# Tuning a nanobody against an HTH LytTR-type domain-containing protein

The target is an HTH LytTR-type domain-containing protein from Oscillatoriales.

Target sequence: MNVKVLSIKPSQEPNSYEVLLSIGEDRQIFKFTTEVNQVGGRQLQTTQGERRFSDLFRFNQRVAMNVSKLVVKLHNKEAVELPADVGNFVTPEEAISQLKPIASSVQ

Starting nanobody, numbered sequentially along the chain: QVQLVESGGGLVQSGDSLRLSCTASGRTDSIVLMGWYRQAPGKRRELVADINSNGRQDYADSVKGRFTISRDNTKDTVYLQMNSLKPEDTAVYYCNAIASGSSKKYWGKGTQVTVSS

Modelled complex:
């Protein structure tokens, strides 16, 4: 199922955004929060989706990262062209099924 | 809460047009997306079209060029203009709305559209 970011809008809380996604024919809104952290002496700007988002996308980390990158761009006032294709959604069943044929290589 | 009421369904002939309306009431200030889904007997509910608060429209491939979604900017009403109707468009059409702040989704009771073959 194709995933697109349809809109990103500031919420009432600072550094927080409401992200409207299409997941195939489904439409869902998730809250994201952007913050600056120190990691190994460097500043990193990260965006985290609410628990519902993280739970839904736990087998789709590349897609989740692509969504977060768009939120960070908007937060930094960079141009973001929407709707944006952020990849394909793979269900937990599909993700597990794709791994099992090569399970003999896992050490 | 938000309530959605559809209207405009009916029985028509292949090639005819219909216009569906959906009016939202209640706490409509939080609505960020309104649209239409349809469900034919024995099939999954499928997206037909939606329109966001910025006016961006989205359509299923099966209806592109035939259907047009629009919004009344003075009321929380959306319209679906359905042209060149085909028997495969026969379904119950449901209005849908998505509200900000709580990820709530709202559904109408549906309106029947029947296109005779």
């Amino acid at each position: 199922m194709n995933v697109k970011v349809l809109s990103i809008k500031p919420s009432q809380e600072p550094n927080s955004y409401e992200v409207l996604l299409s997941i195939g024919e489904d439409r869902q809104i998730f809250k994201f929060t952007t913050e600056v952290n120190q990691v190994g002496g460097r500043q990193l700007q990260t965006t985290q989706g609410e628990r519902r988002f993280s739970d839904l996308f736990r087998f789709n980390q590349r897609v989740a990262m692509n969504v977060s990158k768009l939120v960070v761009k908007l937060h930094n006032k960079e141009a973001v062209e929407l709707p944006a294709d952020v990849g394909n959604f793979v269900t937990p069943e599909e993700a597990i099924s794709q791994l099992k044929p090569i399970a003999s290589s896992v050490q | 809460q938000v309530q959605l009421v559809e209207s405009g369904g009916g029985l028509v002939q292949s090639g005819d047009s219909l216009r569906l309306s959906c009016t939202a009431s209640g706490r409509t200030d939080s609505i960020v997306l309104m649209g239409w889904y349809r469900q034919a007997p024995g099939k999954r509910r499928e997206l037909v079209a939606d329109i966001n608060s910025n006016g961006r429209q989205d359509y299923a491939d099966s209806v592109k060029g035939r259907f047009t979604i629009s919004r009344d900017n003075t009321k929380d009403t959306v319209y679906l203009q359905m042209n060149s109707l085909k028997p495969e468009d026969t379904a119950v059409y449901y209005c849908n709305a998505i509200a900000s702040g709580s990820s709530k989704k709202y559904w109408g009771k549906g309106t029947q559209v029947t296109v005779s073959s």

All structures and binding outcomes here are computed predictions, not measurements.

## 1. S103P

Ser103, in the nanobody's CDR3 loop, rests against the target's Arg52. The S103P mutant is predicted to outperform the starting design and becomes the parent sequence. Proline keeps the same contact, so the gain may come from its ring restricting the loop's backbone.

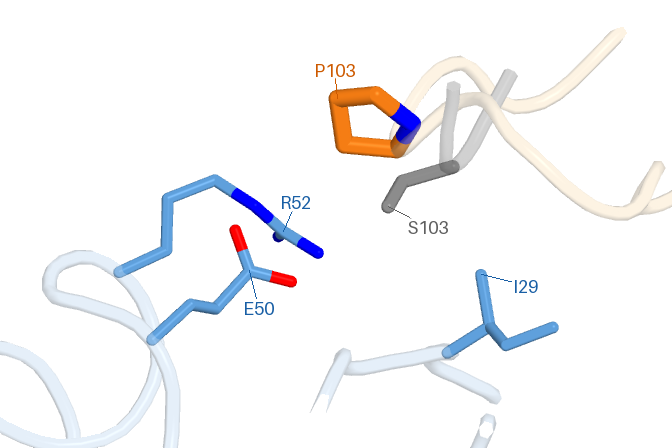
S103P beside target Ile29, Glu50 and Arg52, with the old side chain in gray, the new one in orange and target residues in blue. The close-ups each come from a single predicted structure, whose polar contacts are dashed; the description keeps to bonds found in a majority of the models.

## 2. K105N

Lys105 in CDR3 forms a salt bridge with target Asp26 and a hydrogen bond to the backbone of target Arg27. Built into the parent sequence, K105N sharply loosens predicted binding and is dropped. No reliable bound arrangement emerges, probably because the short, neutral asparagine cannot replace lysine's reach and charge.

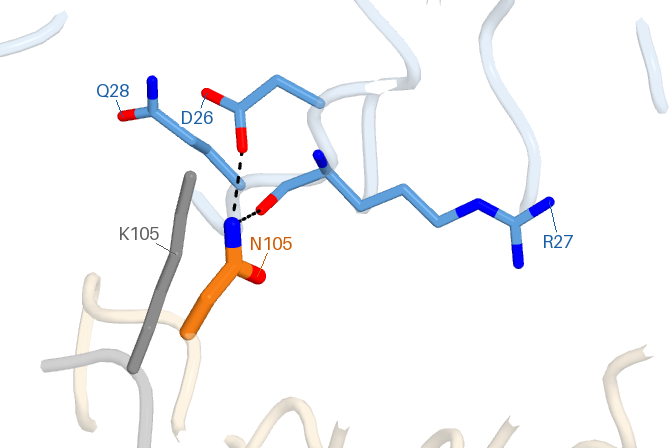
K105N with target Asp26, Arg27 and Gln28.

## 3. P103G

This mutation swaps the CDR3 proline lying against target Arg52 for glycine. The model says P103G greatly weakens the interface, so proline stays. Gly103 only grazes target Ile29 and Arg52. Elsewhere, binder Val32 gains contact with target Ile29, while binder Arg56 leaves target Pro83. Glycine likely costs both packing surface and loop stiffness.

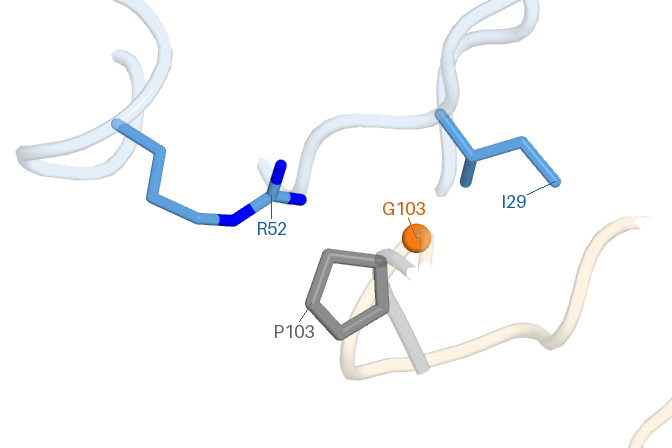
P103G with target Ile29 and Arg52.

## 4. P103E

Glutamate replaces the same proline, putting a negative charge beside the target's positive Arg52. The mutant is predicted to fall far short of the parent sequence and is set aside. Yet Glu103 both packs against Arg52 and forms a salt bridge with it. An attractive charge pair apparently cannot make up for the backbone shape that proline provides.

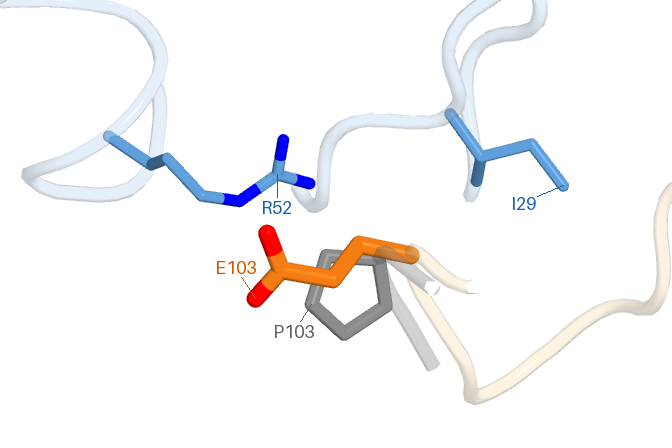
P103E with target Ile29 and Arg52.

## 5. S100Y

Ser100 in CDR3 lightly brushes target Glu18 and Ile29. Introducing S100Y leaves predicted binding about the same, and serine is retained. The tyrosine hydrogen-bonds to target Ser7 and lies against target Lys9, Glu18 and Ile29. Binder Val32 also meets target Leu20, while binder Arg56 comes near the like-charged target Lys4. That repulsion may offset the added contacts.

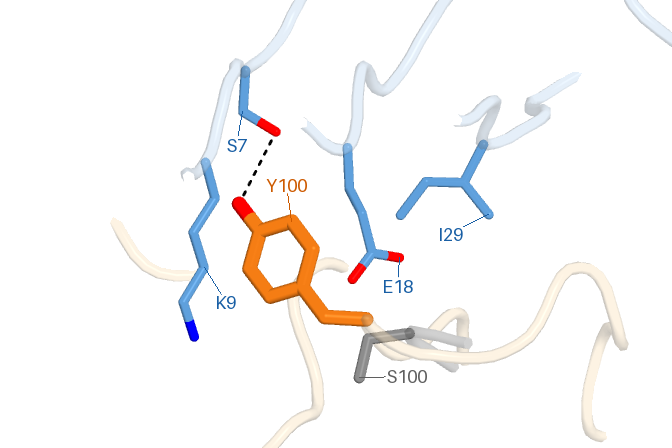
S100Y with target Ser7, Lys9, Glu18 and Ile29.

## 6. I98F

Ile98 in CDR3 nestles against Leu20, Arg27 and Ile29 on the target's strands. According to the model, I98F severely weakens the interface, and it is not kept. The mutant cannot be placed on the target with confidence. Both side chains are hydrophobic, so the likely problem is shape: a broad aromatic ring where a smaller, branched group fits.

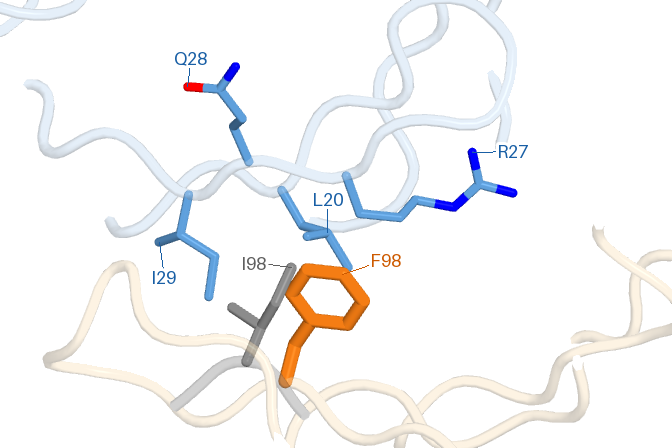
I98F with target Leu20, Arg27, Gln28 and Ile29.

## 7. S102D

Ser102 in CDR3 makes only glancing contact with target Ile29. The S102D mutant roughly matches the parent sequence in the predictions and is not adopted. Aspartate stays just as peripheral, which suggests that its charge has little to interact with.

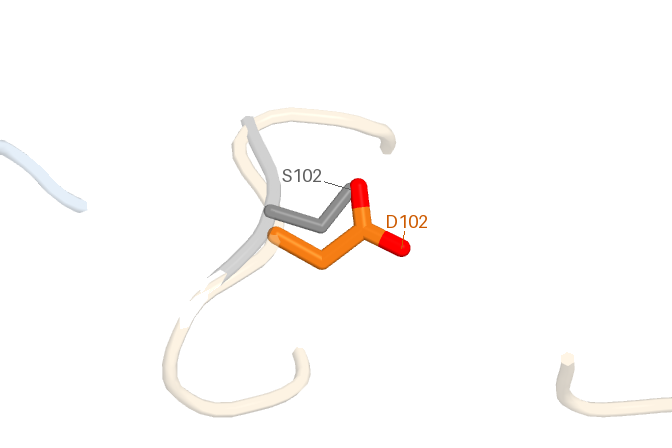
S102D, with no target residue close enough to be drawn.

## 8. R56G

Arg56 in CDR2 leans on target Pro83. Engineered into the parent sequence, R56G tightens predicted binding, so the parent now carries S103P+R56G.

Gly56 has no steady contact with the target, so its contacts do not explain the gain. Removing the arginine may ease repulsion from target Lys4, which it approaches in the S100Y mutant, or glycine may simply suit the bend of this loop.

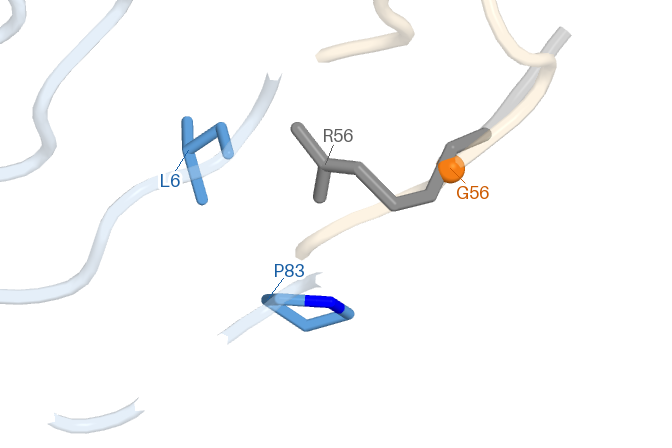
R56G with target Leu6 and Pro83.

## 9. K105N with Gly56 in place

In the updated parent sequence, binder Lys105 still pairs with target Asp26 and hydrogen-bonds to the backbone of target Arg27. The model says K105N again weakens the interface drastically, and lysine stays. As before, there is no dependable bound structure, suggesting that the CDR2 change does not lessen the need for this anchor.

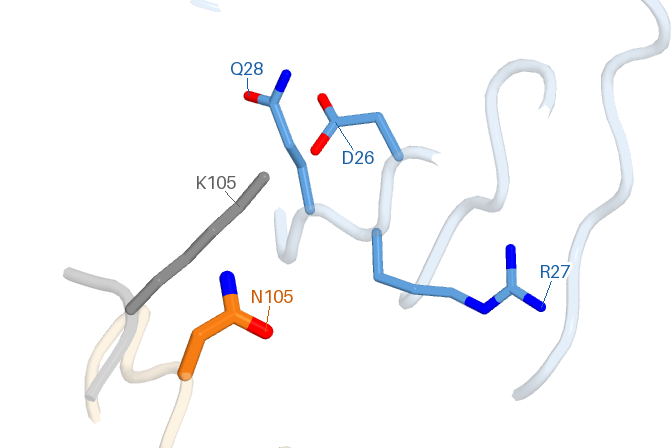
K105N in the Gly56 background, with target Asp26, Arg27 and Gln28.

## 10. D50E

Asp50 in CDR2 forms a salt bridge with target Arg27, and D50E lengthens it by one methylene group. The mutant is predicted to underperform the parent sequence by a wide margin and is discarded. Its position on the target becomes uncertain. Since the charge is unchanged, this site probably depends on exactly where the carboxylate sits.

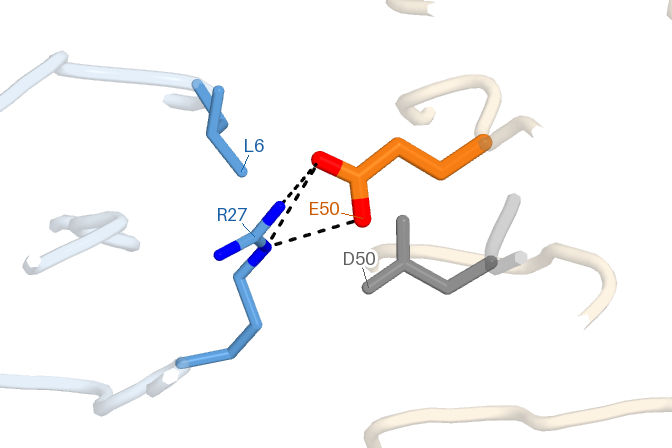
D50E with target Leu6 and Arg27.

## 11. A99I

Ala99 in CDR3 just skims target Ile29. Adding A99I roughly preserves computed binding, and the parent sequence is unchanged. Isoleucine makes the same faint contact, so its extra bulk seems to miss the target. Meanwhile, binder Ser100 gains a hydrogen bond to target Glu18 and binder Leu33 loses its packing against target Leu20, shifts that may cancel.

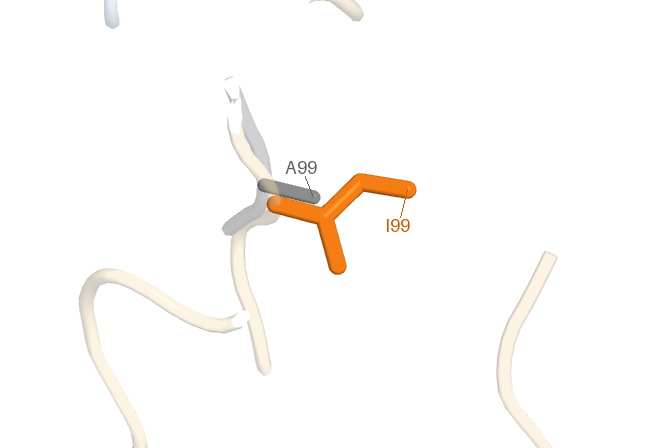
A99I, with no target residue near enough to be shown.

## 12. V32T

Val32 in CDR1 sits at the fringe of target Leu20 and Ile29. In the model, V32T weakens the interface considerably, so valine remains. Thr32 brushes those residues and target Lys9, while binder Pro103 loses its packing against target Arg52. The local contacts hardly explain so large a drop. Exchanging a methyl for a hydroxyl may disturb how CDR1 supports CDR3.

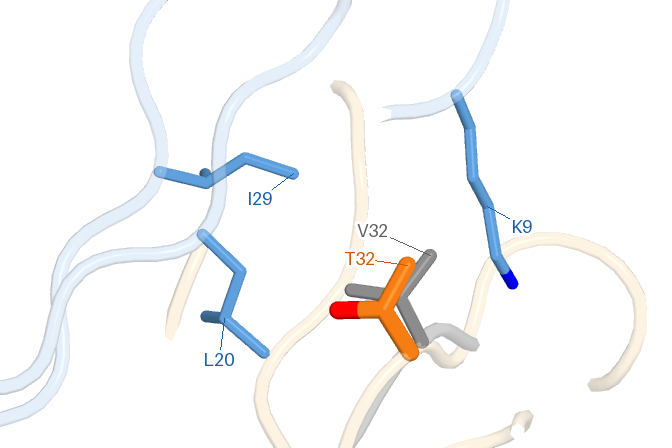
V32T with target Lys9, Leu20 and Ile29.

## 13. D58N

Asp58 in CDR2, like binder Asp50, forms a salt bridge with target Arg27. The D58N mutant is predicted to underperform the parent sequence, though less dramatically than D50E, and is left behind. Asn58 keeps only a faint contact with Arg27. Because asparagine is nearly the same size as aspartate, the missing charge is the likely cause.

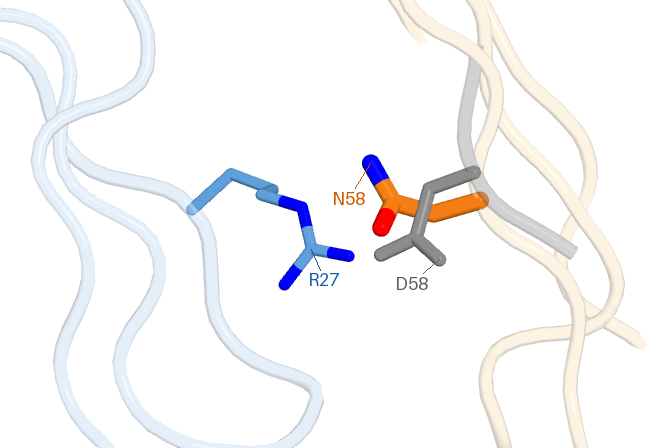
D58N with target Arg27.

## 14. P103A

Here alanine replaces the CDR3 proline that rests on target Arg52. Placed in the parent sequence, P103A greatly loosens predicted binding and is rejected. Ala103 packs against target Ile29 instead, hinting that the loop shifts. A small nonpolar side chain seems no substitute for proline's ring.

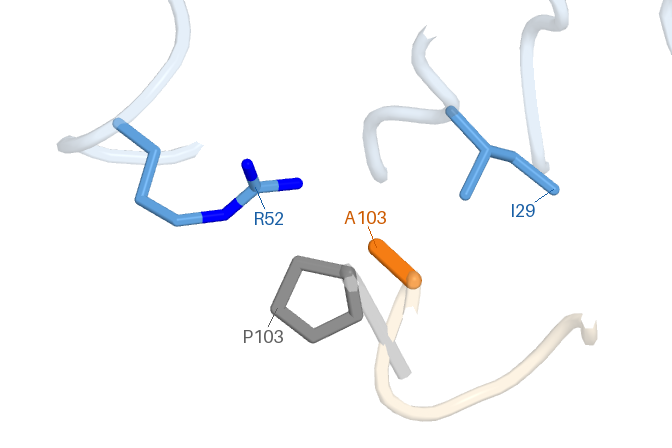
P103A with target Ile29 and Arg52.

## 15. S53E

Ser53 in CDR2 has only marginal contact with target Lys9 in the parent sequence. The model says S53E leaves the interface about as strong as before, so serine stays. Glu53 packs against Lys9 and forms a salt bridge with it. The cost of drawing both charges away from water may consume what the pairing earns.

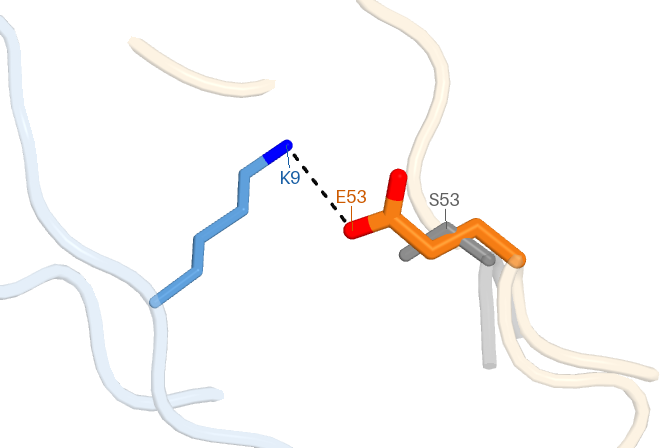
S53E with target Lys9.

## 16. L33E

Leu33 in CDR1 presses against target Leu20 and Arg27. In the predictions, the L33E mutant trails far behind the parent sequence and is dropped. No convincing complex is found. Although Arg27 is positive, binder Asp50 and Asp58 already pair with it, so another acid probably crowds like charges while sacrificing hydrophobic packing.

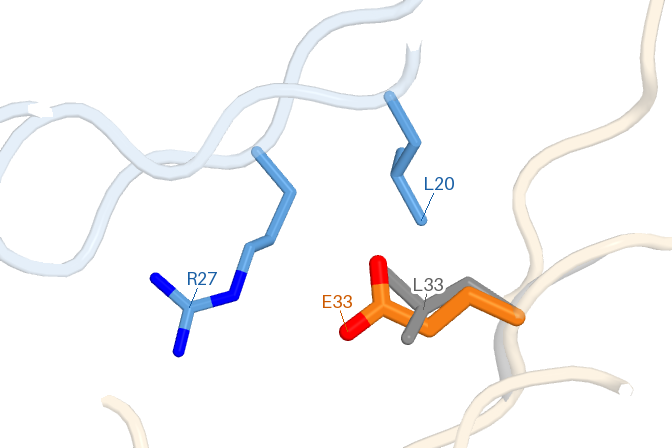
L33E laid onto the parent's pose, with target Leu20 and Arg27.

## 17. S102F

A large aromatic side chain replaces CDR3's Ser102, which scarcely reaches target Ile29. Introducing S102F sharply loosens modelled binding, and it is not carried forward. Phe102 makes no consistent target contact, so the contacts leave this loss unexplained. With aspartate tolerated here, the loop may need a small, polar residue to keep its shape.

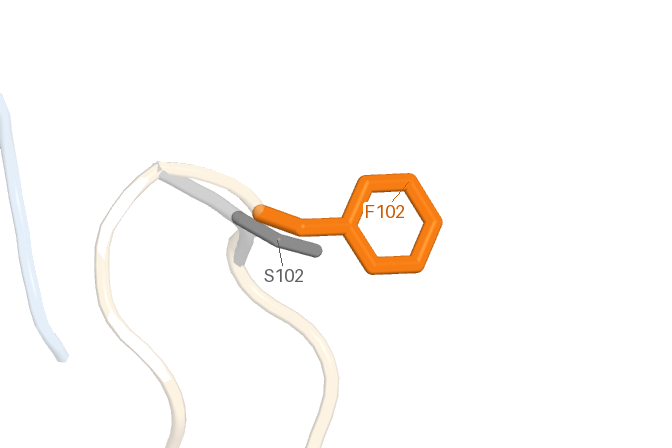
S102F, with no target residue close enough to appear.

## 18. I98P

Ile98 in CDR3 packs against target Arg27 and Ile29 in the current parent sequence. The model says I98P badly weakens the interface, and isoleucine is kept. The mutant has no well-defined placement on the target. Proline offers less hydrophobic reach and lacks a backbone NH, so it may both lose packing and distort the base of CDR3.

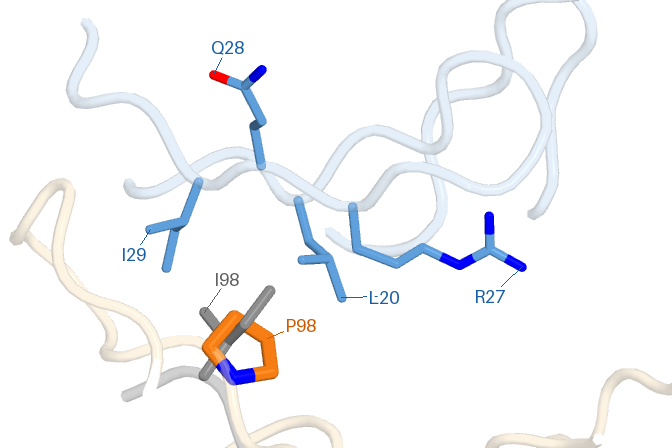
I98P laid onto the parent's pose, with target Leu20, Arg27, Gln28 and Ile29.

## The final design

The best design is S103P+R56G. It is predicted to bind far better than the starting nanobody, and its interface is modelled with confidence.

Final sequence: QVQLVESGGGLVQSGDSLRLSCTASGRTDSIVLMGWYRQAPGKRRELVADINSNGGQDYADSVKGRFTISRDNTKDTVYLQMNSLKPEDTAVYYCNAIASGSPKKYWGKGTQVTVSS

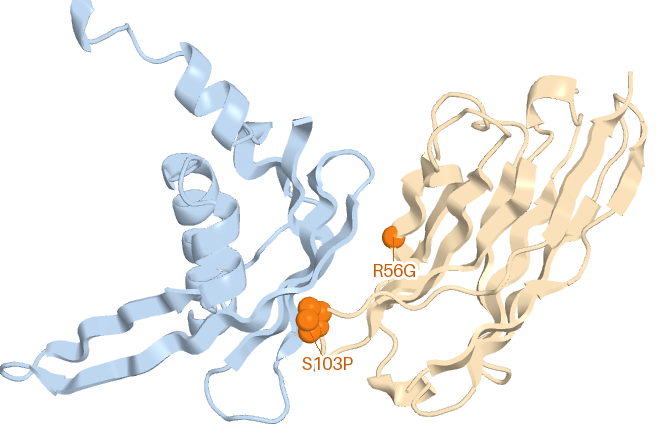
The final complex, with the target in pale blue, the binder in pale orange and the changes from the start, S103P+R56G, as orange spheres.

## What this target wants from a binder

The predictions favor a binder built around the target's stretch from Glu25 to Ile29, with Arg27 at the center. Binder Asp50 and Asp58 supply its negative partners, with length apparently important at position 50 and charge at position 58. Binder Leu33 and Ile98 provide aliphatic packing across target Leu20, Arg27 and Ile29. The long, positive Lys105 of the binder reaches target Asp26 and the Arg27 backbone.

Other modelled contacts are untested by mutation. Binder framework residues Tyr37, Arg44 and Leu47 hold target Glu25, despite the like charge of binder Glu46 nearby. Binder Asn54 hydrogen-bonds to target Lys9, and the backbone of binder Gly101 to target Glu18.

In the surrounding binder loops, the predictions favor proline at 103 against target Arg52, glycine over arginine at 56, valine over threonine at 32, and a small polar residue at 102. They disfavor an acid at 33, phenylalanine or proline at 98, and asparagine at 58 or 105. Extra contacts at the rim, such as those from binder Tyr100 or Glu53, bring no clear predicted benefit. The computed gains come from leaving the central contacts intact and adjusting the loops around them.